# Reading the interface between a minibinder and a MerR family regulator

The target is a MerR family transcriptional regulator from Bacillota, possibly a single domain of it: MTQNSIKMTISQFAKLHKVNKRTLHYYDEIGLFSPSSKGENGYRYYDISQSIVFEYIRMLKEMNMSIDEIKSYCKNANGESFLKIASEKEREIDLEIRKLENTKKILNRKKRTSRDL

The starting design is a helical minibinder of 73 residues: SDQEEFDRAYRELAALFMNLDSTSAELRAAGKRLEESAKTPKQRQQKNNLVNALGLSDRERAQIVRRVLKRLQ

Computed backbone of the complex, before any changes:
Amino acid sequence: MTQNSIKMTISQFAKLHKVNKRTLHYYDEIGLFSPSSKGENGYRYYDISQSIVFEYIRMLKEMNMSIDEIKSYCKNANGESFLKIASEKEREIDLEIRKLENTKKILNRKKRTSRDL
Amino acid sequence: SDQEEFDRAYRELAALFMNLDSTSAELRAAGKRLEESAKTPKQRQQKNNLVNALGLSDRERAQIVRRVLKRLQ
Repeated sequence: MTQNSIKMTISQFAKLHKVNKRTLHYYDEIGLFSPSSKGENGYRYYDISQSIVFEYIRMLKEMNMSIDEIKSYCKNANGESFLKIASEKEREIDLEIRKLENTKKILNRKKRTSRDL
Repeated sequence: SDQEEFDRAYRELAALFMNLDSTSAELRAAGKRLEESAKTPKQRQQKNNLVNALGLSDRERAQIVRRVLKRLQ
């Protein structure tokens, strides 16, 4: 049995993935993520197979990758490229942890001096 | 034709991604076939977008697939 692709309008795809249409328009405009086809009427359609790709992009965004970093990774996908980006993000996170730890130390010192009269 | 061969390989990998019973070996083999079929710059870009999803763990893929299939109902 030959099964046709499930094709979705931008509204249907946005609802499926719980994002607004403006995000999908933007991703298409910048070349990050685009509809798979245009129908006979010129309307853009997304395919269910694109759902896995879209959710992977979302996951990369949740790991704090910028749009430019994700585009670069997608154009030249390889393990070394991802490891480099991931290492840079890990380092950035470590720096933020150190900043937060220092802020906590400052607050503790201020709490002690506030007790003195 | 070359485009038909690419389209078949792309659809094969995409279907395997959406099938919860797919093994890592099946996904990698389909990914290799897709890599071999991509001849034009446009095909290579489409291939990269799908093949990058091989970076998902089995658990991550299963969570995504279950969520998408549930919402399609």

The site is largely helical, with nonpolar target residues such as Leu16, Ile48, Ile52, Tyr56 and Met59 near the charged Lys18 and Glu55. The binder meets it with helices 1, 3 and 4 and the loop leading into helix 4.

Every structure and every verdict on binding here comes from computation, and none from experiment. Each variant adds one mutation to the current lead, which at first is the starting design, and is compared with that lead.

## Binder helices 4 and 1

What happens with R61H, in binder helix 4?

Result: The mutation is predicted to be very harmful. Arg61 only grazes target Ile52, yet with histidine the binder can no longer be placed reliably. So faint a contact does not explain the loss, and the starting design remains the current lead.

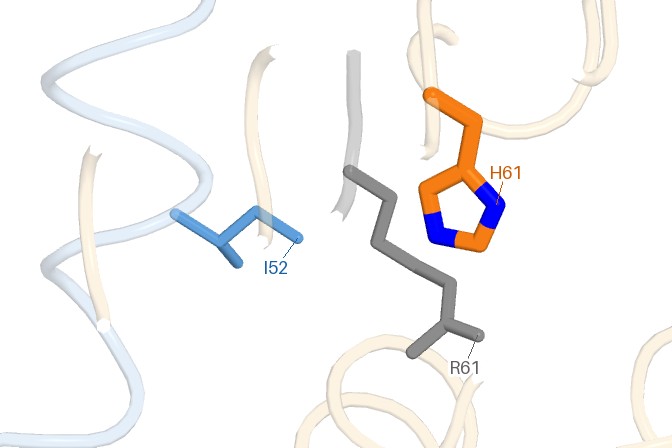
R61H near target Ile52, with the old side chain in gray, the new one in orange and target residues in blue. These views use one predicted model apiece and draw its polar contacts as dashes; the text follows the consensus of the predictions, so the two can differ.

How does E60P, one position earlier, fare?

Result: It ranks far lower. Binder Glu60 just brushes target Met59, and the proline variant has no dependable docking arrangement. Proline lacks a backbone NH and restricts the chain, so it may disturb the start of helix 4.

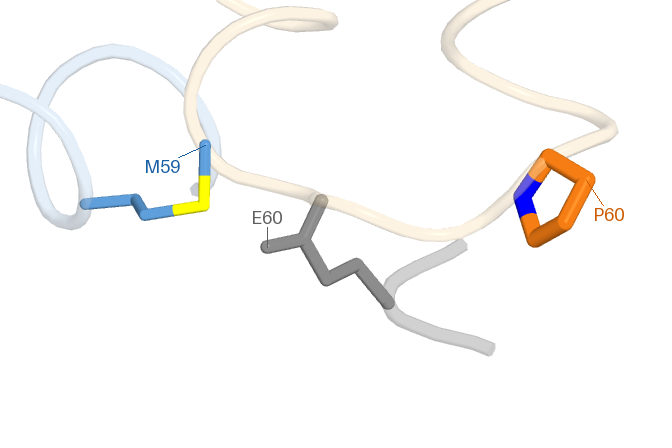
E60P beside target Met59, with the variant overlaid on the earlier design's pose.

What does an aromatic ring do in R61F?

Result: The calculation strongly disfavors it. Phenylalanine might seem a natural neighbor for target Ile52, which binder Arg61 hardly reaches, but the modelled complex becomes uncertain. Like histidine, it replaces a long, flexible, charged side chain with a rigid ring.

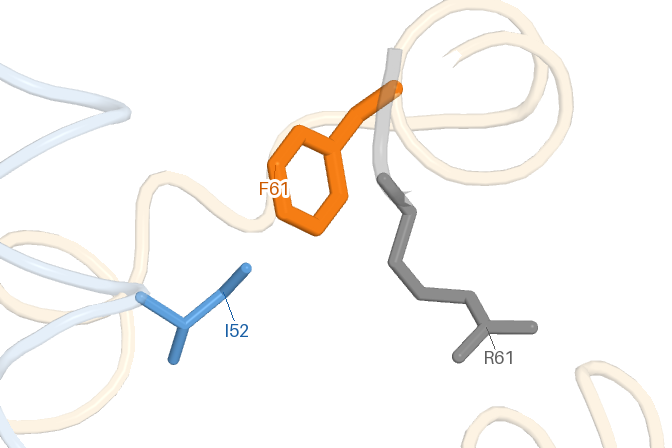
R61F and target Ile52, with the variant superposed on the earlier pose.

What is the effect of R71W, near the end of helix 4?

Result: The predicted effect is strongly negative. Binder Arg71 hydrogen bonds to the backbone of target Leu16 and rests against Leu16 and Lys18. Tryptophan keeps only the packing on Leu16, and binder Leu56 loses target Ile52. Removing the positive charge beside Lys18 apparently cannot make up for the lost hydrogen bond and packing.

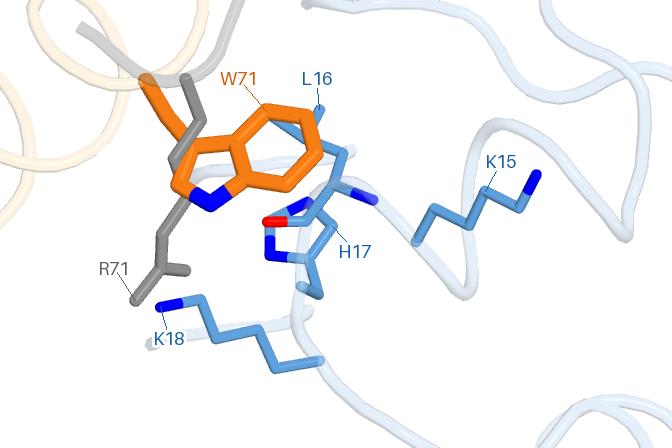
R71W with target Lys15, Leu16, His17 and Lys18.

How does the design respond to F17I, in helix 1?

Result: The mutation is predicted to be harmless but brings no gain, so it is not kept. Isoleucine lies against target Ile52 as phenylalanine did, suggesting that the ring is dispensable.

The binder shifts, bringing its Tyr10 onto target Ser49, its Met18 onto Ile52 and its Arg11 into a salt bridge with Asp47. In exchange, binder Asn48 loses its hydrogen bond to the target Cys74 backbone, Leu56 leaves Ile52 and Ile64 leaves Glu55.

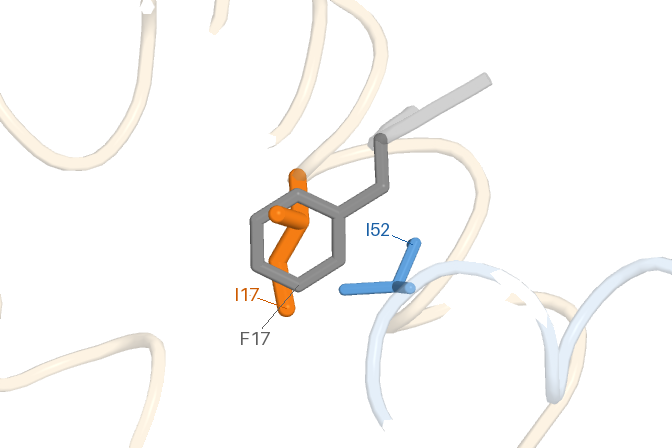
F17I next to target Ile52.

What about an aliphatic side chain, as in R61L?

Result: This variant ranks much lower. The light touch of binder Arg61 on target Ile52 gives way to a complex with no trustworthy arrangement. Leucine has no ring, so rings alone cannot account for the results here. Arginine's charge or reach may matter in a way the contacts do not reveal.

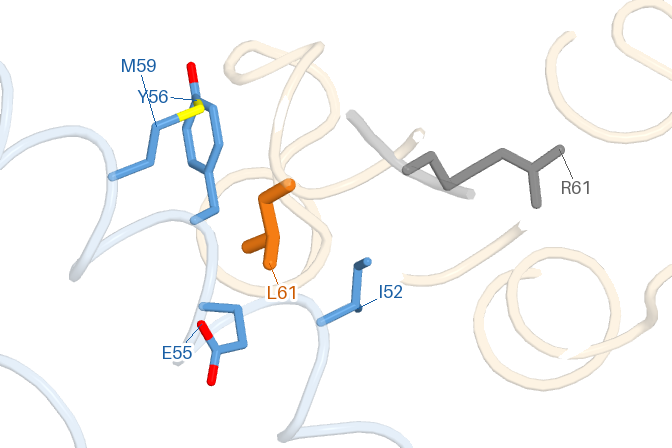
R61L among target Ile52, Glu55, Tyr56 and Met59, with the variant placed on the earlier pose.

What follows from enlarging a helix 1 residue with A14Y?

Result: The calculation disfavors it. Binder Ala14 sits against target Ser49, and tyrosine reaches Ile52 as well, but the binder moves. Its Met18 and Leu50 gain target Ile52 and its Asn49 gains Val53. Meanwhile binder Leu56 loses Ile52 and Met59, and Asn48 loses its hydrogen bond to the target Lys75 backbone. The larger side chain seems to add local packing at the expense of the fit elsewhere.

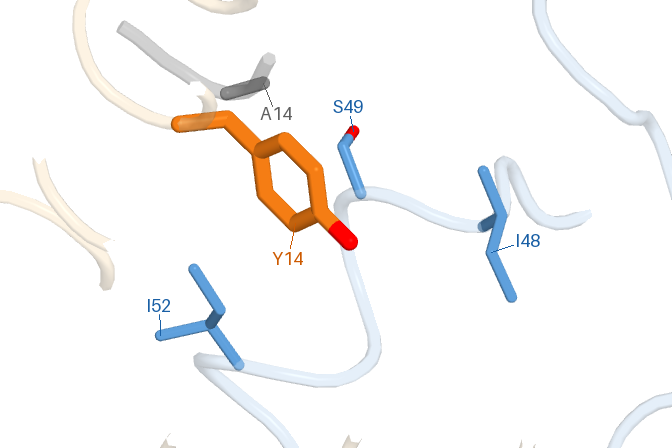
A14Y with target Ile48, Ser49 and Ile52.

## Helix 4 and the loop before it

How does I64R, in the middle of helix 4, compare with the current lead?

Result: It is predicted to be severely damaging. Binder Ile64 lies against target Ile52 and Glu55. Arginine could in principle pair with the glutamate, but no credible complex emerges. A long, charged side chain probably suits the nonpolar Ile52 poorly.

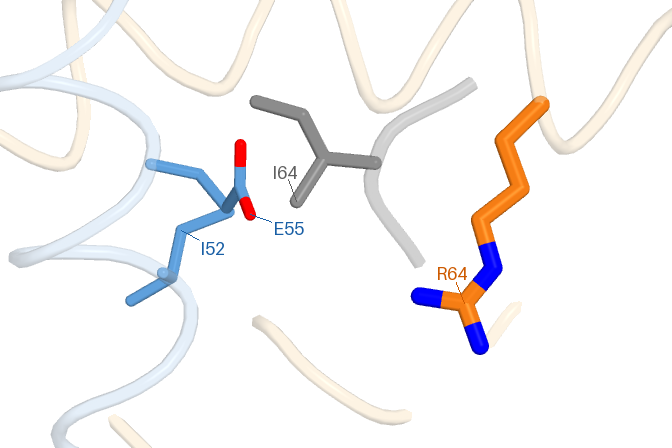
I64R near target Ile52 and Glu55, with the variant overlaid on the earlier pose.

What does R67Y do, a turn further along?

Result: The variant ranks far below the current lead. Binder Arg67 forms a salt bridge with target Glu55, which neutral tyrosine cannot make, and the binder's placement becomes unreliable. The charge pair likely helps to position helix 4.

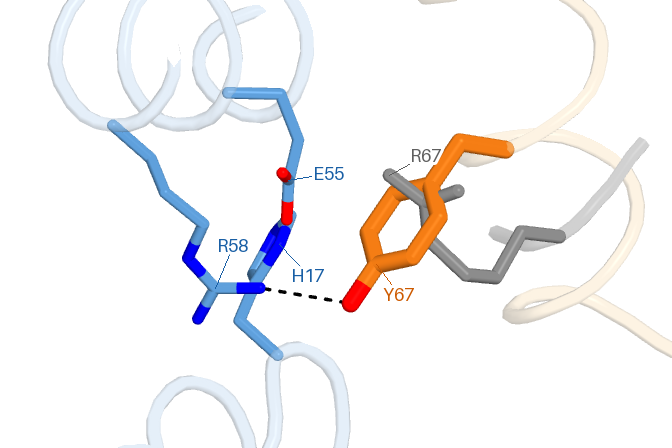
R67Y with target His17, Glu55 and Arg58.

How does lysine behave in I64K?

Result: Its predicted effect is heavily negative. The packing of binder Ile64 on target Ile52 and Glu55 is again replaced by an uncertain model. Lysine is slimmer than arginine, but it too gives up the compact, branched hydrocarbon shape that seems to fit here.

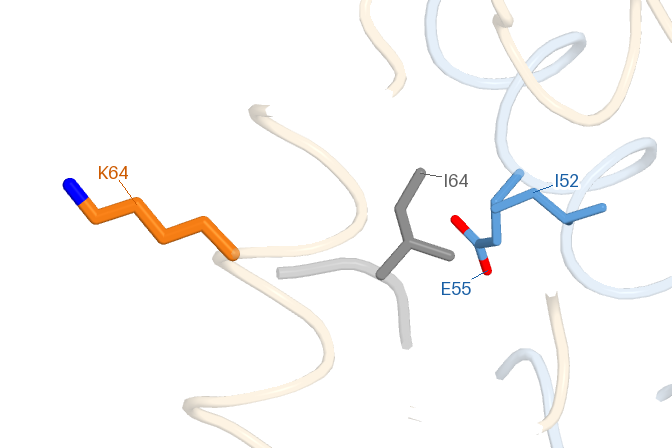
I64K beside target Ile52 and Glu55, with the variant superposed on the earlier pose.

What happens when L56H alters the loop before helix 4?

Result: It is strongly disfavored by the calculation. Binder Leu56 nestles against target Ile52, Tyr56 and Met59, a largely nonpolar patch. With histidine, no convincing docking is found. A flat, polar ring is plausibly a poor substitute for leucine in these surroundings.

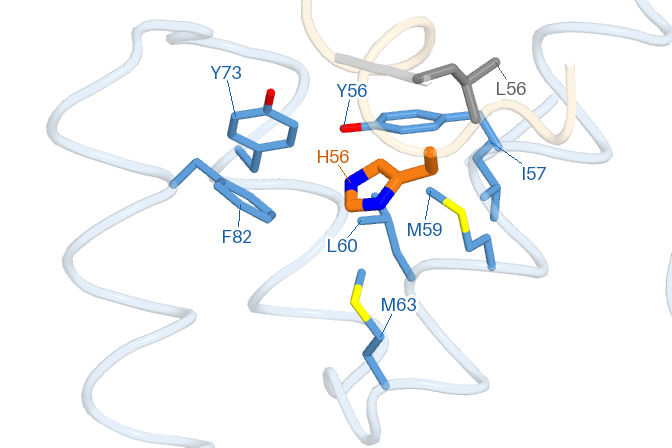
L56H on the earlier pose, among target residues including Tyr56, Met59, Tyr73 and Phe82.

What difference does one extra carbon make in V68L?

Result: The mutation is predicted to be harmful. Binder Val68 touches target Leu16, Ile48 and Ser51, whereas leucine keeps Ser51 and turns toward Ile52 and Glu55. Binder Leu56 and Ile64 both lose Ile52, and Arg71 loses its hydrogen bond to the Leu16 backbone.

There are gains, with binder Tyr10 on target Ser49, Met18 on Ile52 and Asn49 on Val53. Even so, the longer side chain appears to unsettle helix 4.

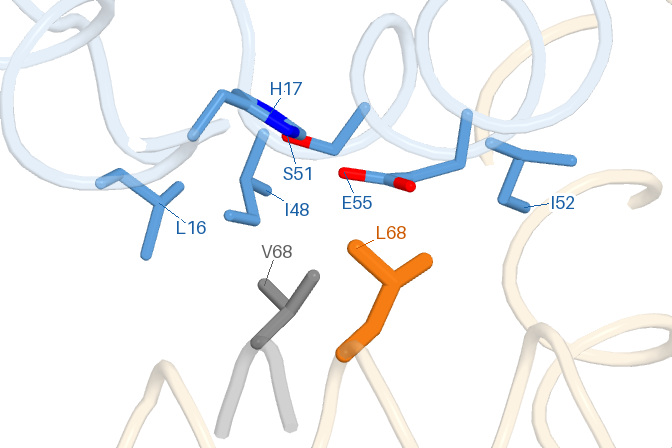
V68L with target Leu16, Ile48, Ser51, Ile52 and Glu55.

How does A53R, in binder helix 3, fare?

Result: It ranks far lower. Binder Ala53 is only just in reach of target Ile52 and Tyr56, and the arginine variant cannot be docked with any certainty. The mutation may push a long, charged side chain into a nonpolar spot.

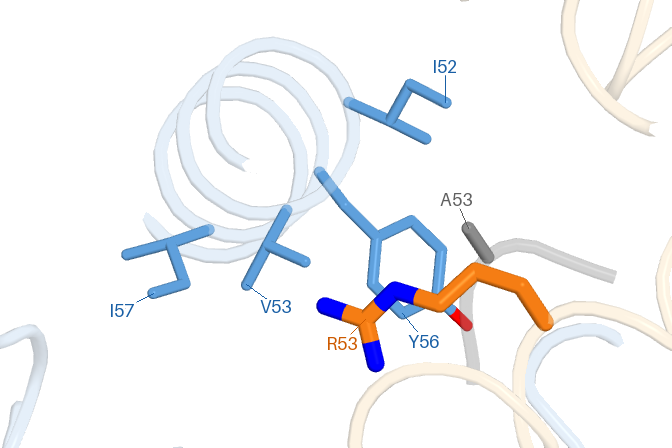
A53R facing target Ile52, Val53, Tyr56 and Ile57.

What does the calculation make of I64Y?

Result: It predicts a very damaging change. Binder Ile64 rests on target Ile52 and Glu55, but with tyrosine the binder finds no well-defined position. Tyrosine is uncharged, so charge cannot be the whole explanation at this position. All three replacements are longer and more polar than isoleucine, which points to a snug, nonpolar fit.

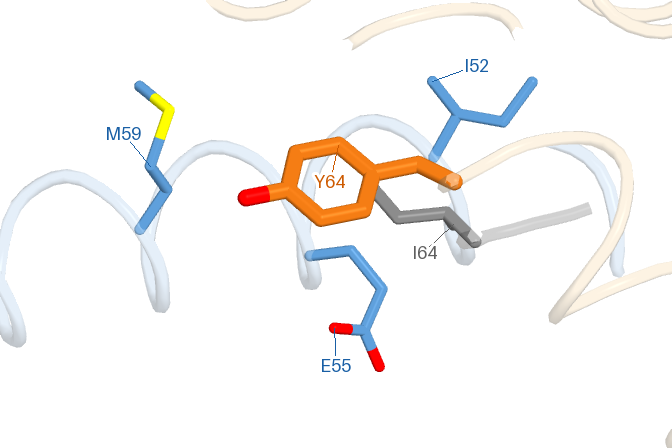
I64Y with target Ile52, Glu55 and Met59.

## Helix 3, helix 1 and the adjoining loop

What is the effect of shortening a helix 3 side chain with N52S?

Result: The mutation is predicted to be helpful, and this variant becomes the current lead. Binder Asn52 leans on target Tyr56 and Tyr73, while serine sits against Cys74 instead. Binder Gln45 gains a hydrogen bond to the target Gly31 backbone. Binder Asn48 trades its hydrogen bonds to the backbone of target Cys74 and Lys75 for packing on those residues. The smaller side chain may let helix 3 settle more comfortably.

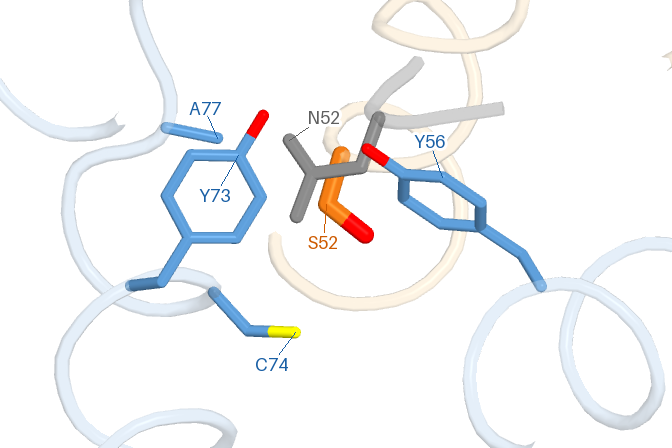
N52S with target Tyr56, Tyr73, Cys74 and Ala77.

What happens with N19V, in the loop after helix 1?

Result: It ranks far below the current lead, which now carries N52S. Binder Asn19 has no consistent partner on the target, yet the valine variant yields no reliable complex. The contacts offer no explanation. Asparagine can adopt turn conformations that valine resists, so the binder's own shape may be affected.

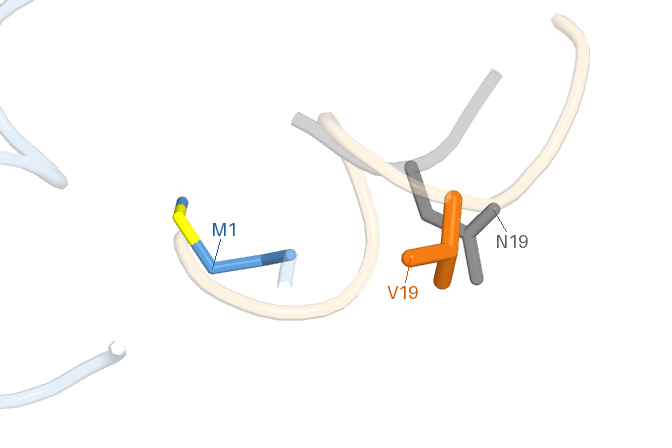
N19V and target Met1, with the variant overlaid on the earlier pose.

How does the current lead respond to A53W?

Result: The predicted effect is sharply negative. Binder Ala53 now rests on target Tyr56, and tryptophan leaves the binder's position unresolved. Tryptophan is largely nonpolar, but its broad, rigid ring system may be too large for the space.

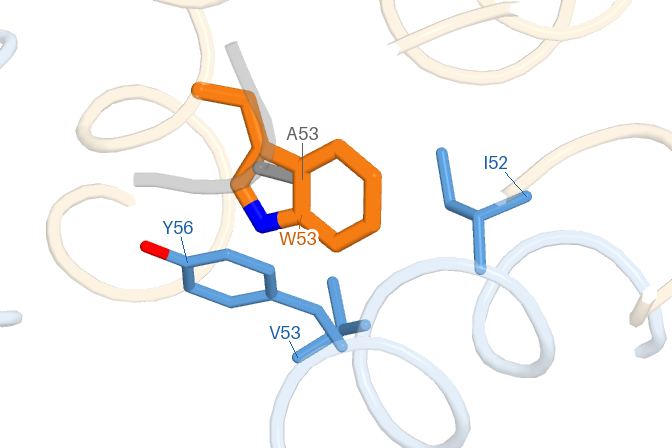
A53W with target Ile52, Val53 and Tyr56.

And what does A53L do at the same position?

Result: It is predicted to be advantageous and joins N52S in the current lead. Leucine keeps the alanine's contact with target Tyr56 and adds Ile52. It probably fills nonpolar space without the charge of arginine or the bulk of tryptophan.

The binder also repositions. Its Tyr10 meets target Ser49 and Gln50, and its Arg11 hydrogen bonds to the Gln3 backbone. Binder Asn48 leaves target Cys74 and Lys75, and binder Leu56 leaves Ile52.

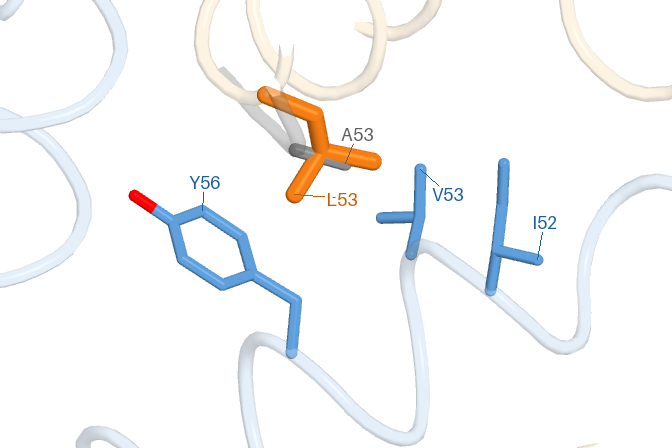
A53L with target Ile52, Val53 and Tyr56.

What does R11L do in helix 1?

Result: It is predicted to be tolerated, ranking about level with the current lead, and is not adopted. Binder Arg11 hydrogen bonds to the target Gln3 backbone and lies along Gln3 and Ser5. Leucine loses the bond but touches Gln3, Asn4 and Ser5, while binder Asn48 regains target Lys75. The added packing may offset the lost bond.

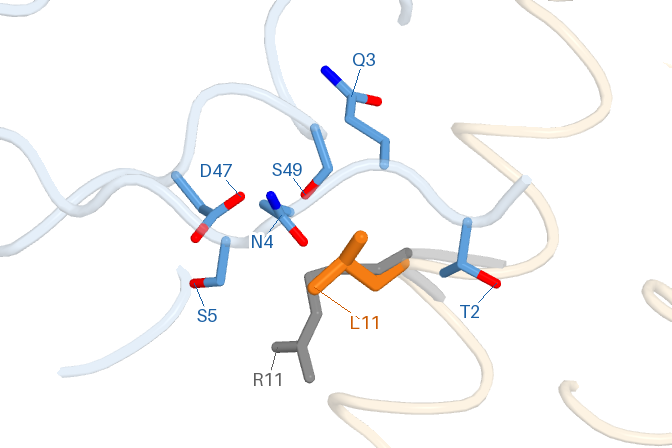
R11L with target residues including Gln3, Asn4 and Ser5.

## The whole interface

The best design carries N52S and A53L. It ranks far higher than the starting design, and its interface is predicted with confidence.

Its sequence is: SDQEEFDRAYRELAALFMNLDSTSAELRAAGKRLEESAKTPKQRQQKNNLVSLLGLSDRERAQIVRRVLKRLQ

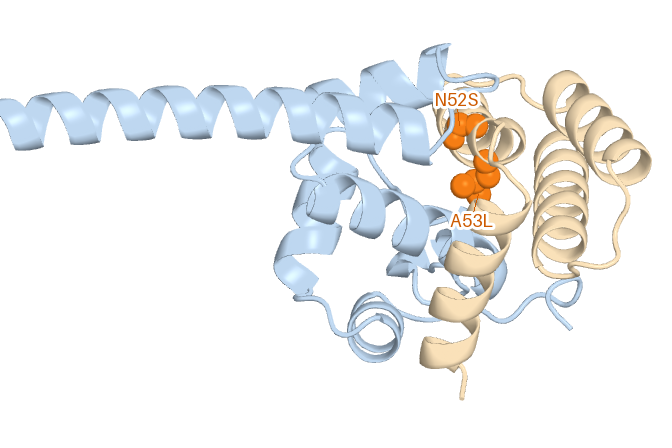
The final complex, with the target in pale blue, the binder in pale orange and the side chains that differ from the start as orange spheres.

The predictions favor a well-fitted nonpolar cover for target Ile52 and Tyr56. Binder position 53 does best with a medium-sized leucine, beside a small serine at 52 that meets target Cys74. Binder Leu56 and Ile64 extend this cover to target Phe82 in the final model. Valine is preferred to leucine at binder position 68, and alanine to tyrosine at 14, while 17 accepts phenylalanine or isoleucine against target Ile52.

Around this core, the calculation favors arginine at binder positions 67 and 71. In the final model both form salt bridges with target Glu55, and Arg67 also pairs with Glu62. Binder Lys42, Gln45, Gln46 and Asn49 hydrogen bond to the backbone of the target loop from Gly31 to Pro35, and binder Glu60 to the backbone of target Phe82 and Leu83. Binder position 11 accepts arginine or leucine.

The predictions argue against long or polar replacements at binder position 64, histidine at 56, arginine or tryptophan at 53, proline at 60, and aromatic rings at 67 or 71. They also favor keeping binder Arg61 and Asn19, whose replacements are predicted to be very harmful even though these residues make little or no contact with the target.